Interviewer: The target is a MoaD/ThiS family protein from Actinomycetes, possibly a single domain of it: MADPHSISVRYFAAAADVSGCRSEVVAISPDNTLAELVAVLVGRYGPEMERVLSVSAFLVGDELTRDVSRASGSAVDILPPFAGG

The starting antibody Fv, numbered sequentially along each chain, is: VH: EVQLQESGPSLVKPSQTLSLTCSVTGDSIKNKLRSWIRKFPGNKLEYMGYIIDKEYLYYHPSLKSRISITRDTSKNQHYLQLSSVTTEDTATYYCANGKLKYWGEGTLVTVSA VL: DIVLTQSPATLSVTPGDSVSLSCRASQSVETDLHWYQQKSHESPRLLIKYASTLESGIPSRFSGSGSGTDFTLSINSVETEDFGMYFCQQGDIEPVTFGGGTKLEIK

Co-folded model of the target and the binder:
Amino acid sequence: MADPHSISVRYFAAAADVSGCRSEVVAISPDNTLAELVAVLVGRYGPEMERVLSVSAFLVGDELTRDVSRASGSAVDILPPFAGG
Amino acid sequence: EVQLQESGPSLVKPSQTLSLTCSVTGDSIKNKLRSWIRKFPGNKLEYMGYIIDKEYLYYHPSLKSRISITRDTSKNQHYLQLSSVTTEDTATYYCANGKLKYWGEGTLVTVSA
Amino acid sequence: DIVLTQSPATLSVTPGDSVSLSCRASQSVETDLHWYQQKSHESPRLLIKYASTLESGIPSRFSGSGSGTDFTLSINSVETEDFGMYFCQQGDIEPVTFGGGTKLEIK
Repeated sequence: MADPHSISVRYFAAAADVSGCRSEVVAISPDNTLAELVAVLVGRYGPEMERVLSVSAFLVGDELTRDVSRASGSAVDILPPFAGG
Repeated sequence: EVQLQESGPSLVKPSQTLSLTCSVTGDSIKNKLRSWIRKFPGNKLEYMGYIIDKEYLYYHPSLKSRISITRDTSKNQHYLQLSSVTTEDTATYYCANGKLKYWGEGTLVTVSA
Repeated sequence: DIVLTQSPATLSVTPGDSVSLSCRASQSVETDLHWYQQKSHESPRLLIKYASTLESGIPSRFSGSGSGTDFTLSINSVETEDFGMYFCQQGDIEPVTFGGGTKLEIK
């Protein structure tokens, strides 16, 4: 059963460079907004991450979004501009 | 309910370009990850790549020089082109959503002289 | 590329038997490992997502377990409609890869 209190995050391109990892699990609810997820990641990795996330899109499930007011869901991919995948 | 359907020629000659269409109903493809997968004789599955608009593309490294995945949101379709085909490209081709839950019915493409 | 090795290649059973199918990854895929059934002339059908979550509409006799590199699909009391191919698939590391499959066949 998926953990209802965590979000799986994958980092691409510049986001992976800043985090130093390809993926990680973040211990916040999937019901938290992407804005709240962003705040956690900025707190963890600092202003370089803030700069990268400010220009990134987020893949939530199959859907690409830049609307950070929506719920994060259980799996989020961080896609900076010109990410090759 | 979401449905995907592949269409295109079932027979392609070597050196030609294989072109397939995925028509999607019950869901919009706009801003959604759309995938192509193929299954070779002998049950080997290969993930070919995906598209999420013009800026986010992924192609399997072995196909990079020959593959193009595109989309037309007004028709709710996405497309596969594979150039310079050989008999080794004979396979059943599937389109699918990003989570690989919804698959098309698959279309067998035979590459033969 | 992450290699997914499925074993056994063929499993011959009688309806009513309980079976386990193995999928081993060449490096950790965490829990981003999914199981599919494919019968002749049909598209793959998602059974288990994220190692252990049963997909809606799939009979409860199917279950999945594992994390990291070692994963198992279990079928409790095989039914005649369960015969066919089973594939595992990882989505953690690009490229997405599939296992070579296990054929479940009637003894």

Designer: Every structure and binding effect discussed here is computed, not measured.

Interviewer: The first variant pairs I93D and E94Y in the third VL loop. I93 rests against target R22, and E94 grazes target F12. What happens?

Designer: Predicted binding is reduced, so the starting design remains the running best. The variant has no reliable modelled placement, which leaves its contacts uncertain and neither replacement singled out.

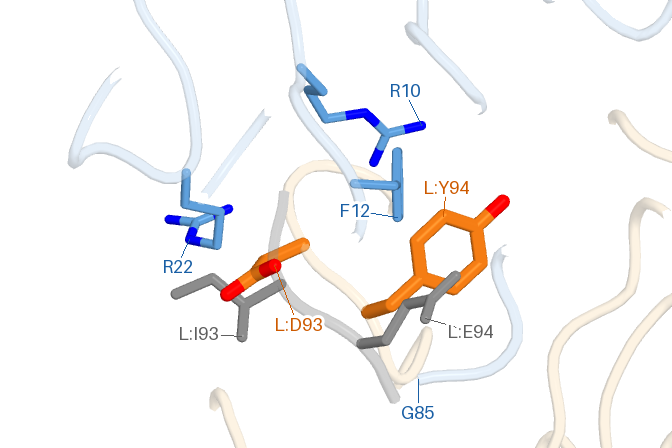
VL I93D and E94Y near target R10, F12 and R22, with old side chains gray, new ones orange and target residues blue. Dashes in these pictures mark polar contacts in a single prediction; the text goes by what most predictions agree on, which may be fewer bonds.

Interviewer: What about Y58K in the second VH loop, where the tyrosine has no lasting target contact?

Designer: Predicted binding is essentially unchanged, and the replacement is not kept. The lysine finds no partner either, though VH Y56 now meets target A57. Position 58 seems to contribute little.

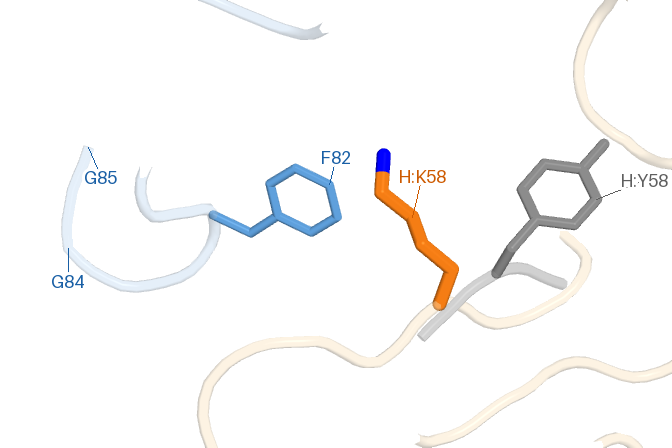
VH Y58K with target F82, G84 and G85.

Interviewer: In the first VL loop, E30 brushes target S23. How does E30L fare?

Designer: It scores above the start and becomes the running best. Leucine also only brushes S23, so contacts don't explain the gain. Removing a negative charge near target E24 may help, and leucine is easier to shield from water.

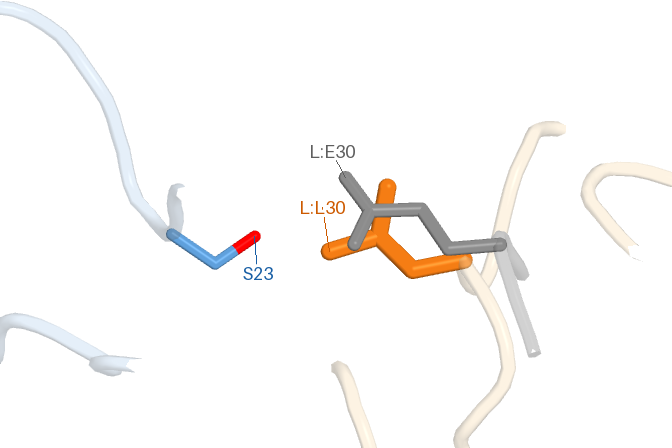
VL E30L beside target S23.

Interviewer: Next come VH N97R and VL Y50N. N97, in the third VH loop, hydrogen-bonds to target D62, while Y50, in the second VL loop, lightly touches target A75.

Designer: The predicted effect is negative, and both are dropped. R97 forms a salt bridge with D62, but N50 has no stable contact and the binder shifts. VL G91 loses its backbone hydrogen bond to target R10, and VL D92 loses its bridge to target R22 and lands near the like-charged target D77. New bridges, from VH K99 to D77 and VL D32 to R10, apparently don't compensate.

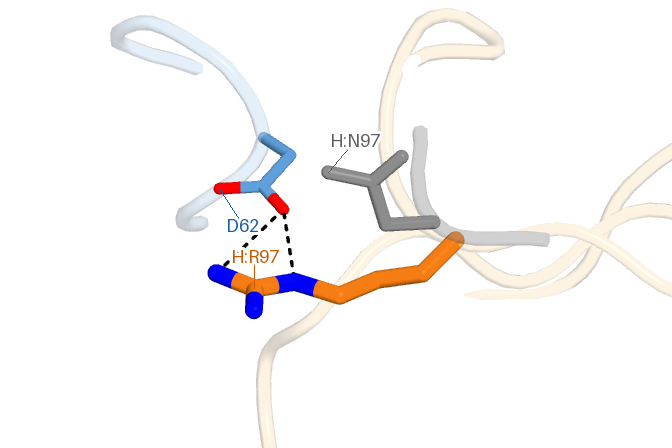
VH N97R beside target D62.

Interviewer: And VH E55R with VL E94Y? E55, in the second VH loop, has a salt bridge to target R66, and E94 lies against target F12.

Designer: This variant scores far below the running best. R55 puts a positive charge beside R66, turning attraction into repulsion, a likely cause although the replacements are not separated. Y94 touches target R10 as well as F12, while VH Y56 gains a hydrogen bond to R66 and loses target F82.

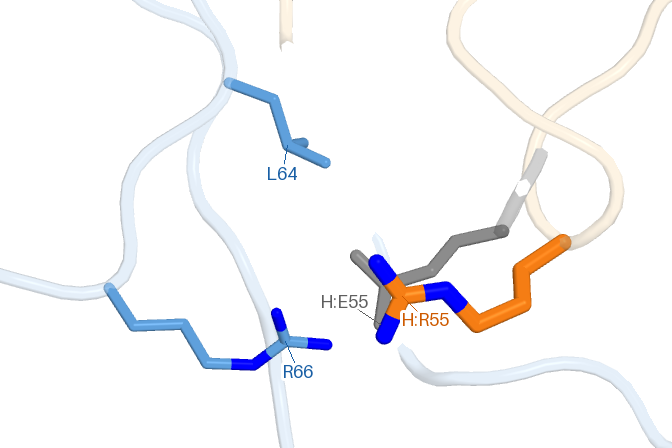
VH E55R with target L64 and R66.

Interviewer: Now VL T31R joins VL I93D. T31 has no consistent partner, and I93 leans on target R22.

Designer: Predicted binding is improved, and both enter the running best. R31 hydrogen-bonds to target S6. D93 keeps the contact with R22 and takes over the salt bridge from VL D92, while VL L30 settles against target S23 and E24. Either replacement could be responsible, but D93 is evidently tolerable, casting suspicion on E94Y in the first variant.

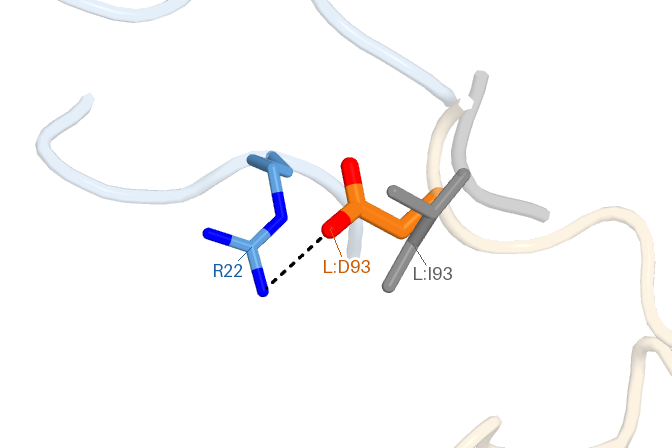
VL I93D beside target R22.

Interviewer: VL has its own E55, in its second loop, with no persistent target contact. What does E55M do?

Designer: It scores level with the running best and is left out. Methionine doesn't engage the target either, so this charge probably matters little.

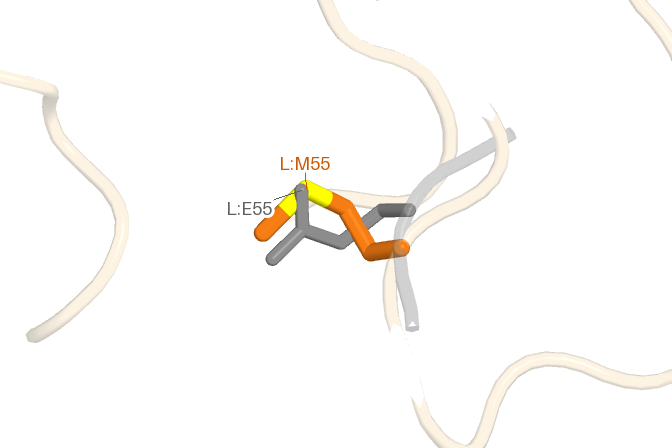
VL E55M, with no target residue near enough to draw.

Interviewer: What of VL D32N, where the first-loop aspartate just reaches target R10?

Designer: The predicted effect is neutral, so the running best stands. N32 skims target S23 instead, and VH D27 ends up near the like-charged target D62. The aspartate's charge appears dispensable.

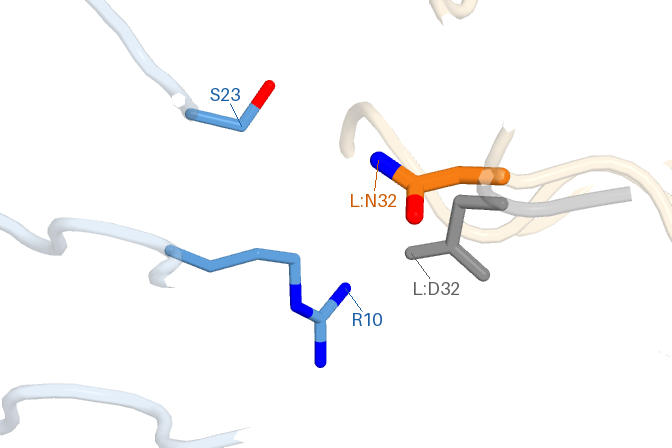
VL D32N with target R10 and S23.

Interviewer: VL L30 now nestles against target S23 and E24. What follows from restoring glutamate with L30E?

Designer: That is predicted to weaken binding sharply, so leucine stays. E30 only grazes S23. VL Y50 loses target A75 and VL D92 loses its hydrogen bond to S23, despite new contacts from VH Y56 and VL R31. This isolated reversal agrees with the earlier E30L result: an acid probably sits poorly beside E24, where leucine can lie without repulsion.

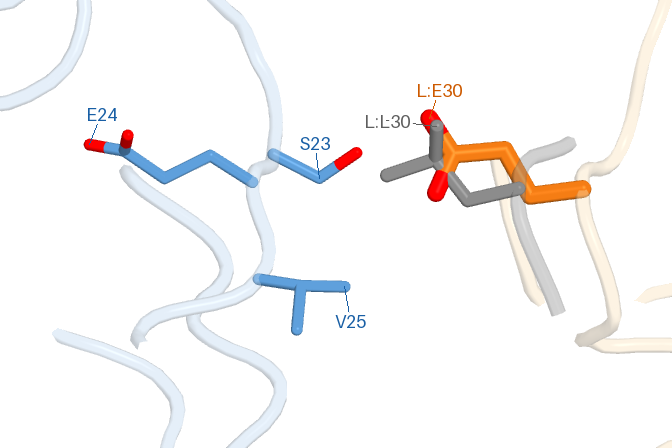
VL L30E with target S23, E24 and V25.

Interviewer: Take VH R34Q with VL E94Y. R34, in the first VH loop, has a glancing contact with target D62, and E94 rests on target F12.

Designer: Predicted binding is reduced, and neither is kept. Q34 falls out of contact, while Y94 stays on F12. VH I52 loses target L59, though VL D92 regains its bridge to target R22. Every variant so far containing E94Y scores lower, suggesting tyrosine fits badly, but it always has a companion replacement.

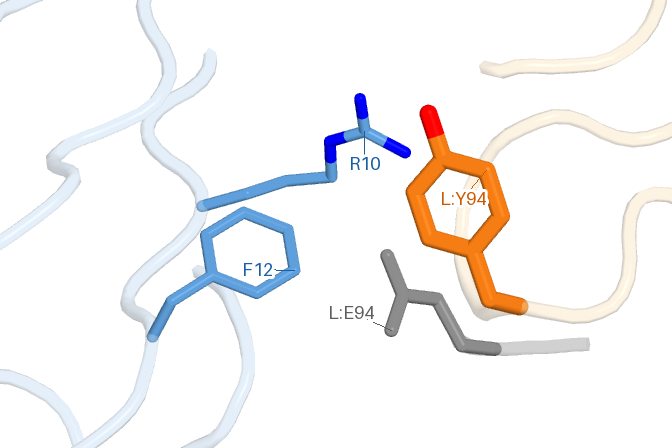
VL E94Y with target R10 and F12.

Interviewer: Suppose VL D32N comes with VL V96P. D32 skims target R10, and V96, in the third loop, has no regular partner.

Designer: The pair is predicted to strengthen binding and is carried forward. N32 brushes target S8 and S23, while P96 stays off the target. The backbone of VL S28 gains a hydrogen bond to target R22, whose salt bridge now comes from VL D92 rather than D93. Since D32N alone is neutral, the gain points to V96P or the combination. Proline may stiffen the loop in a useful shape.

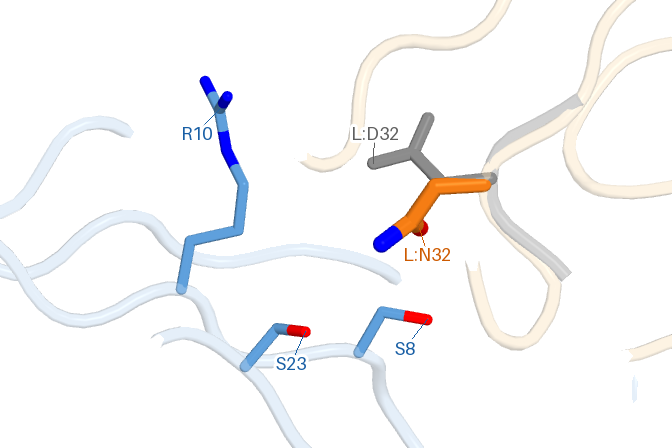
VL D32N with target S8, R10 and S23.

Interviewer: How about R34Q and D53N, both in VH? R34 now forms a salt bridge with target D62, and second-loop D53 has no firm contact.

Designer: Predicted binding is about unchanged, so the running best holds. Q34 loses the bridge, N53 grazes target L64, and VH K99 comes near the like-charged target R10. The bridge may be expendable, unless D53N offsets its loss.

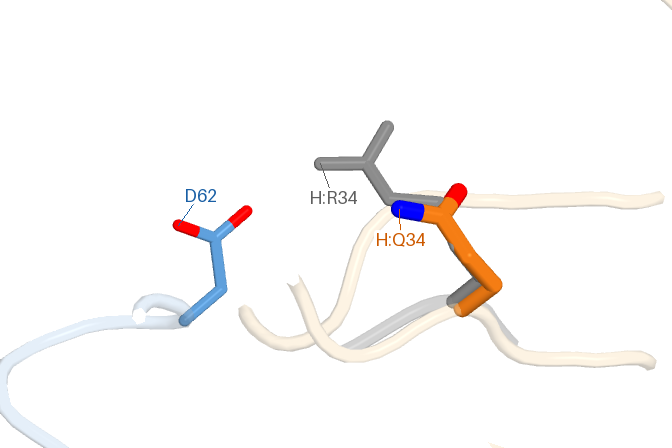
VH R34Q beside target D62.

Interviewer: Consider tyrosines in both first loops, VH K32Y and VL Q27Y. K32 lies along target D62 and E63, and Q27 just touches target R22.

Designer: The predicted effect is strongly negative, and both are discarded. The tyrosines touch the same residues as before, but VH R34 loses its bridge to D62. That seems insufficient, given the previous variant. Removing lysine's positive charge beside two acids is a plausible cause, though Q27Y may contribute.

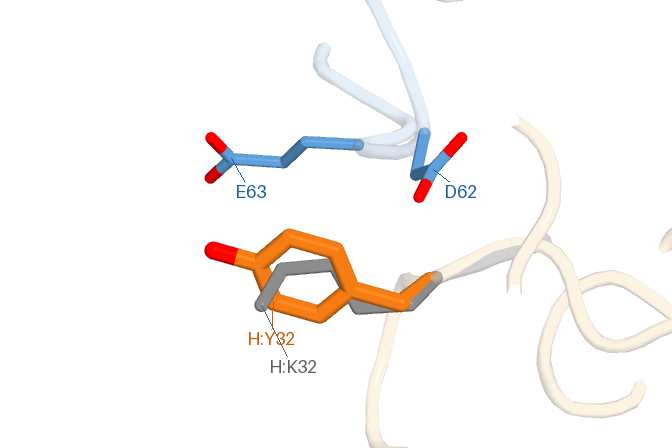
VH K32Y with target D62 and E63.

Interviewer: Then VL S52R with VL D92E? Second-loop S52 currently has no stable contact, while D92 bridges to target R22 and hydrogen-bonds to target S23.

Designer: They score below the running best and are not adopted. R52 finds no partner. E92 keeps the S23 bond and has a backbone hydrogen bond to target R10, but yields R22 to VL D93. VL S28 loses its bond to R22, and VL L30 leaves S23 and target E24. The longer acid may crowd this patch, although S52R cannot be excluded.

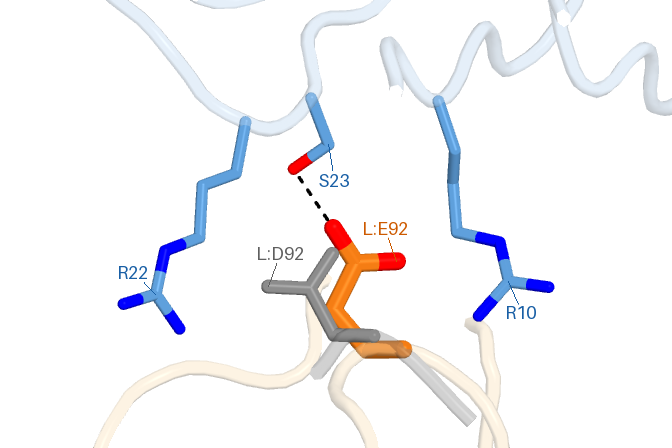
VL D92E with target R10, R22 and S23.

Interviewer: And VH Y56P with VL L54E? Y56 sits against target L64 and L79 and hydrogen-bonds to the L79 backbone. L54, in the second VL loop, makes no lasting contact.

Designer: Predicted binding is greatly reduced, so neither is retained. Neither new residue engages the target. VH L33 also loses target L59, and VH E55 loses its bridge to target R66. Proline lacks tyrosine's broad ring and hydroxyl and may distort the loop, making it the likelier cause, though it is not isolated.

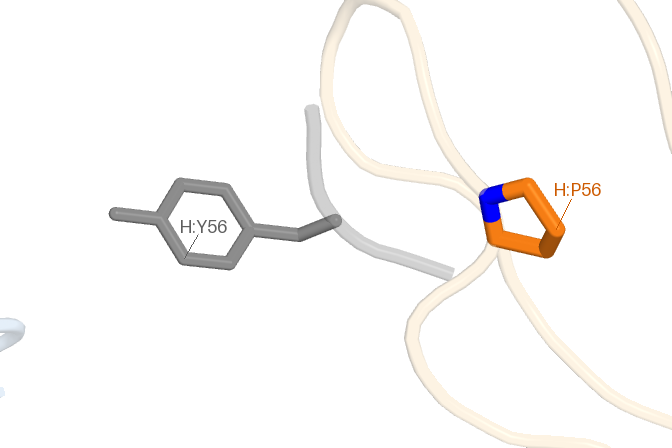
VH Y56P with the old binder overlaid on the new pose and no target residue near enough to draw.

Interviewer: Which design comes out best overall?

Designer: The one with VL E30L, T31R, D32N, I93D and V96P, and VH unaltered. It scores far above the start, with a confidently predicted interface: VH: EVQLQESGPSLVKPSQTLSLTCSVTGDSIKNKLRSWIRKFPGNKLEYMGYIIDKEYLYYHPSLKSRISITRDTSKNQHYLQLSSVTTEDTATYYCANGKLKYWGEGTLVTVSA VL: DIVLTQSPATLSVTPGDSVSLSCRASQSVLRNLHWYQQKSHESPRLLIKYASTLESGIPSRFSGSGSGTDFTLSINSVETEDFGMYFCQQGDDEPPTFGGGTKLEIK

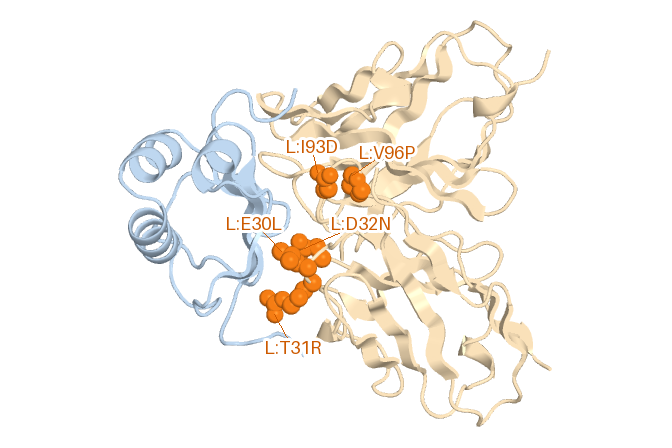
The final complex, with the target pale blue, the binder pale orange and side chains differing from the start as orange spheres.

Interviewer: So what does this target want from a binder?

Designer: On the VH side, the predictions favor aromatic Y56 against target L64 and L79, acidic E55 opposite R66, and positive K32 beside D62 and E63. VH N31 and L33 add backbone hydrogen bonds to L64 and D62.

On the VL side, the clearest preference is leucine over glutamate at 30, against target S23 and E24. The predictions also favor R31 reaching target D3 and S6, aspartates at 92 and 93 around R22, E94 against F12, and P96 together with N32.

They disfavor like charges at VL 30 and VH 55, losing the ring at VH 56, tyrosine at VL 94, and a salt bridge gained at the cost of shifting the binder. Apart from VL 30, these preferences rest on paired replacements and are less certain.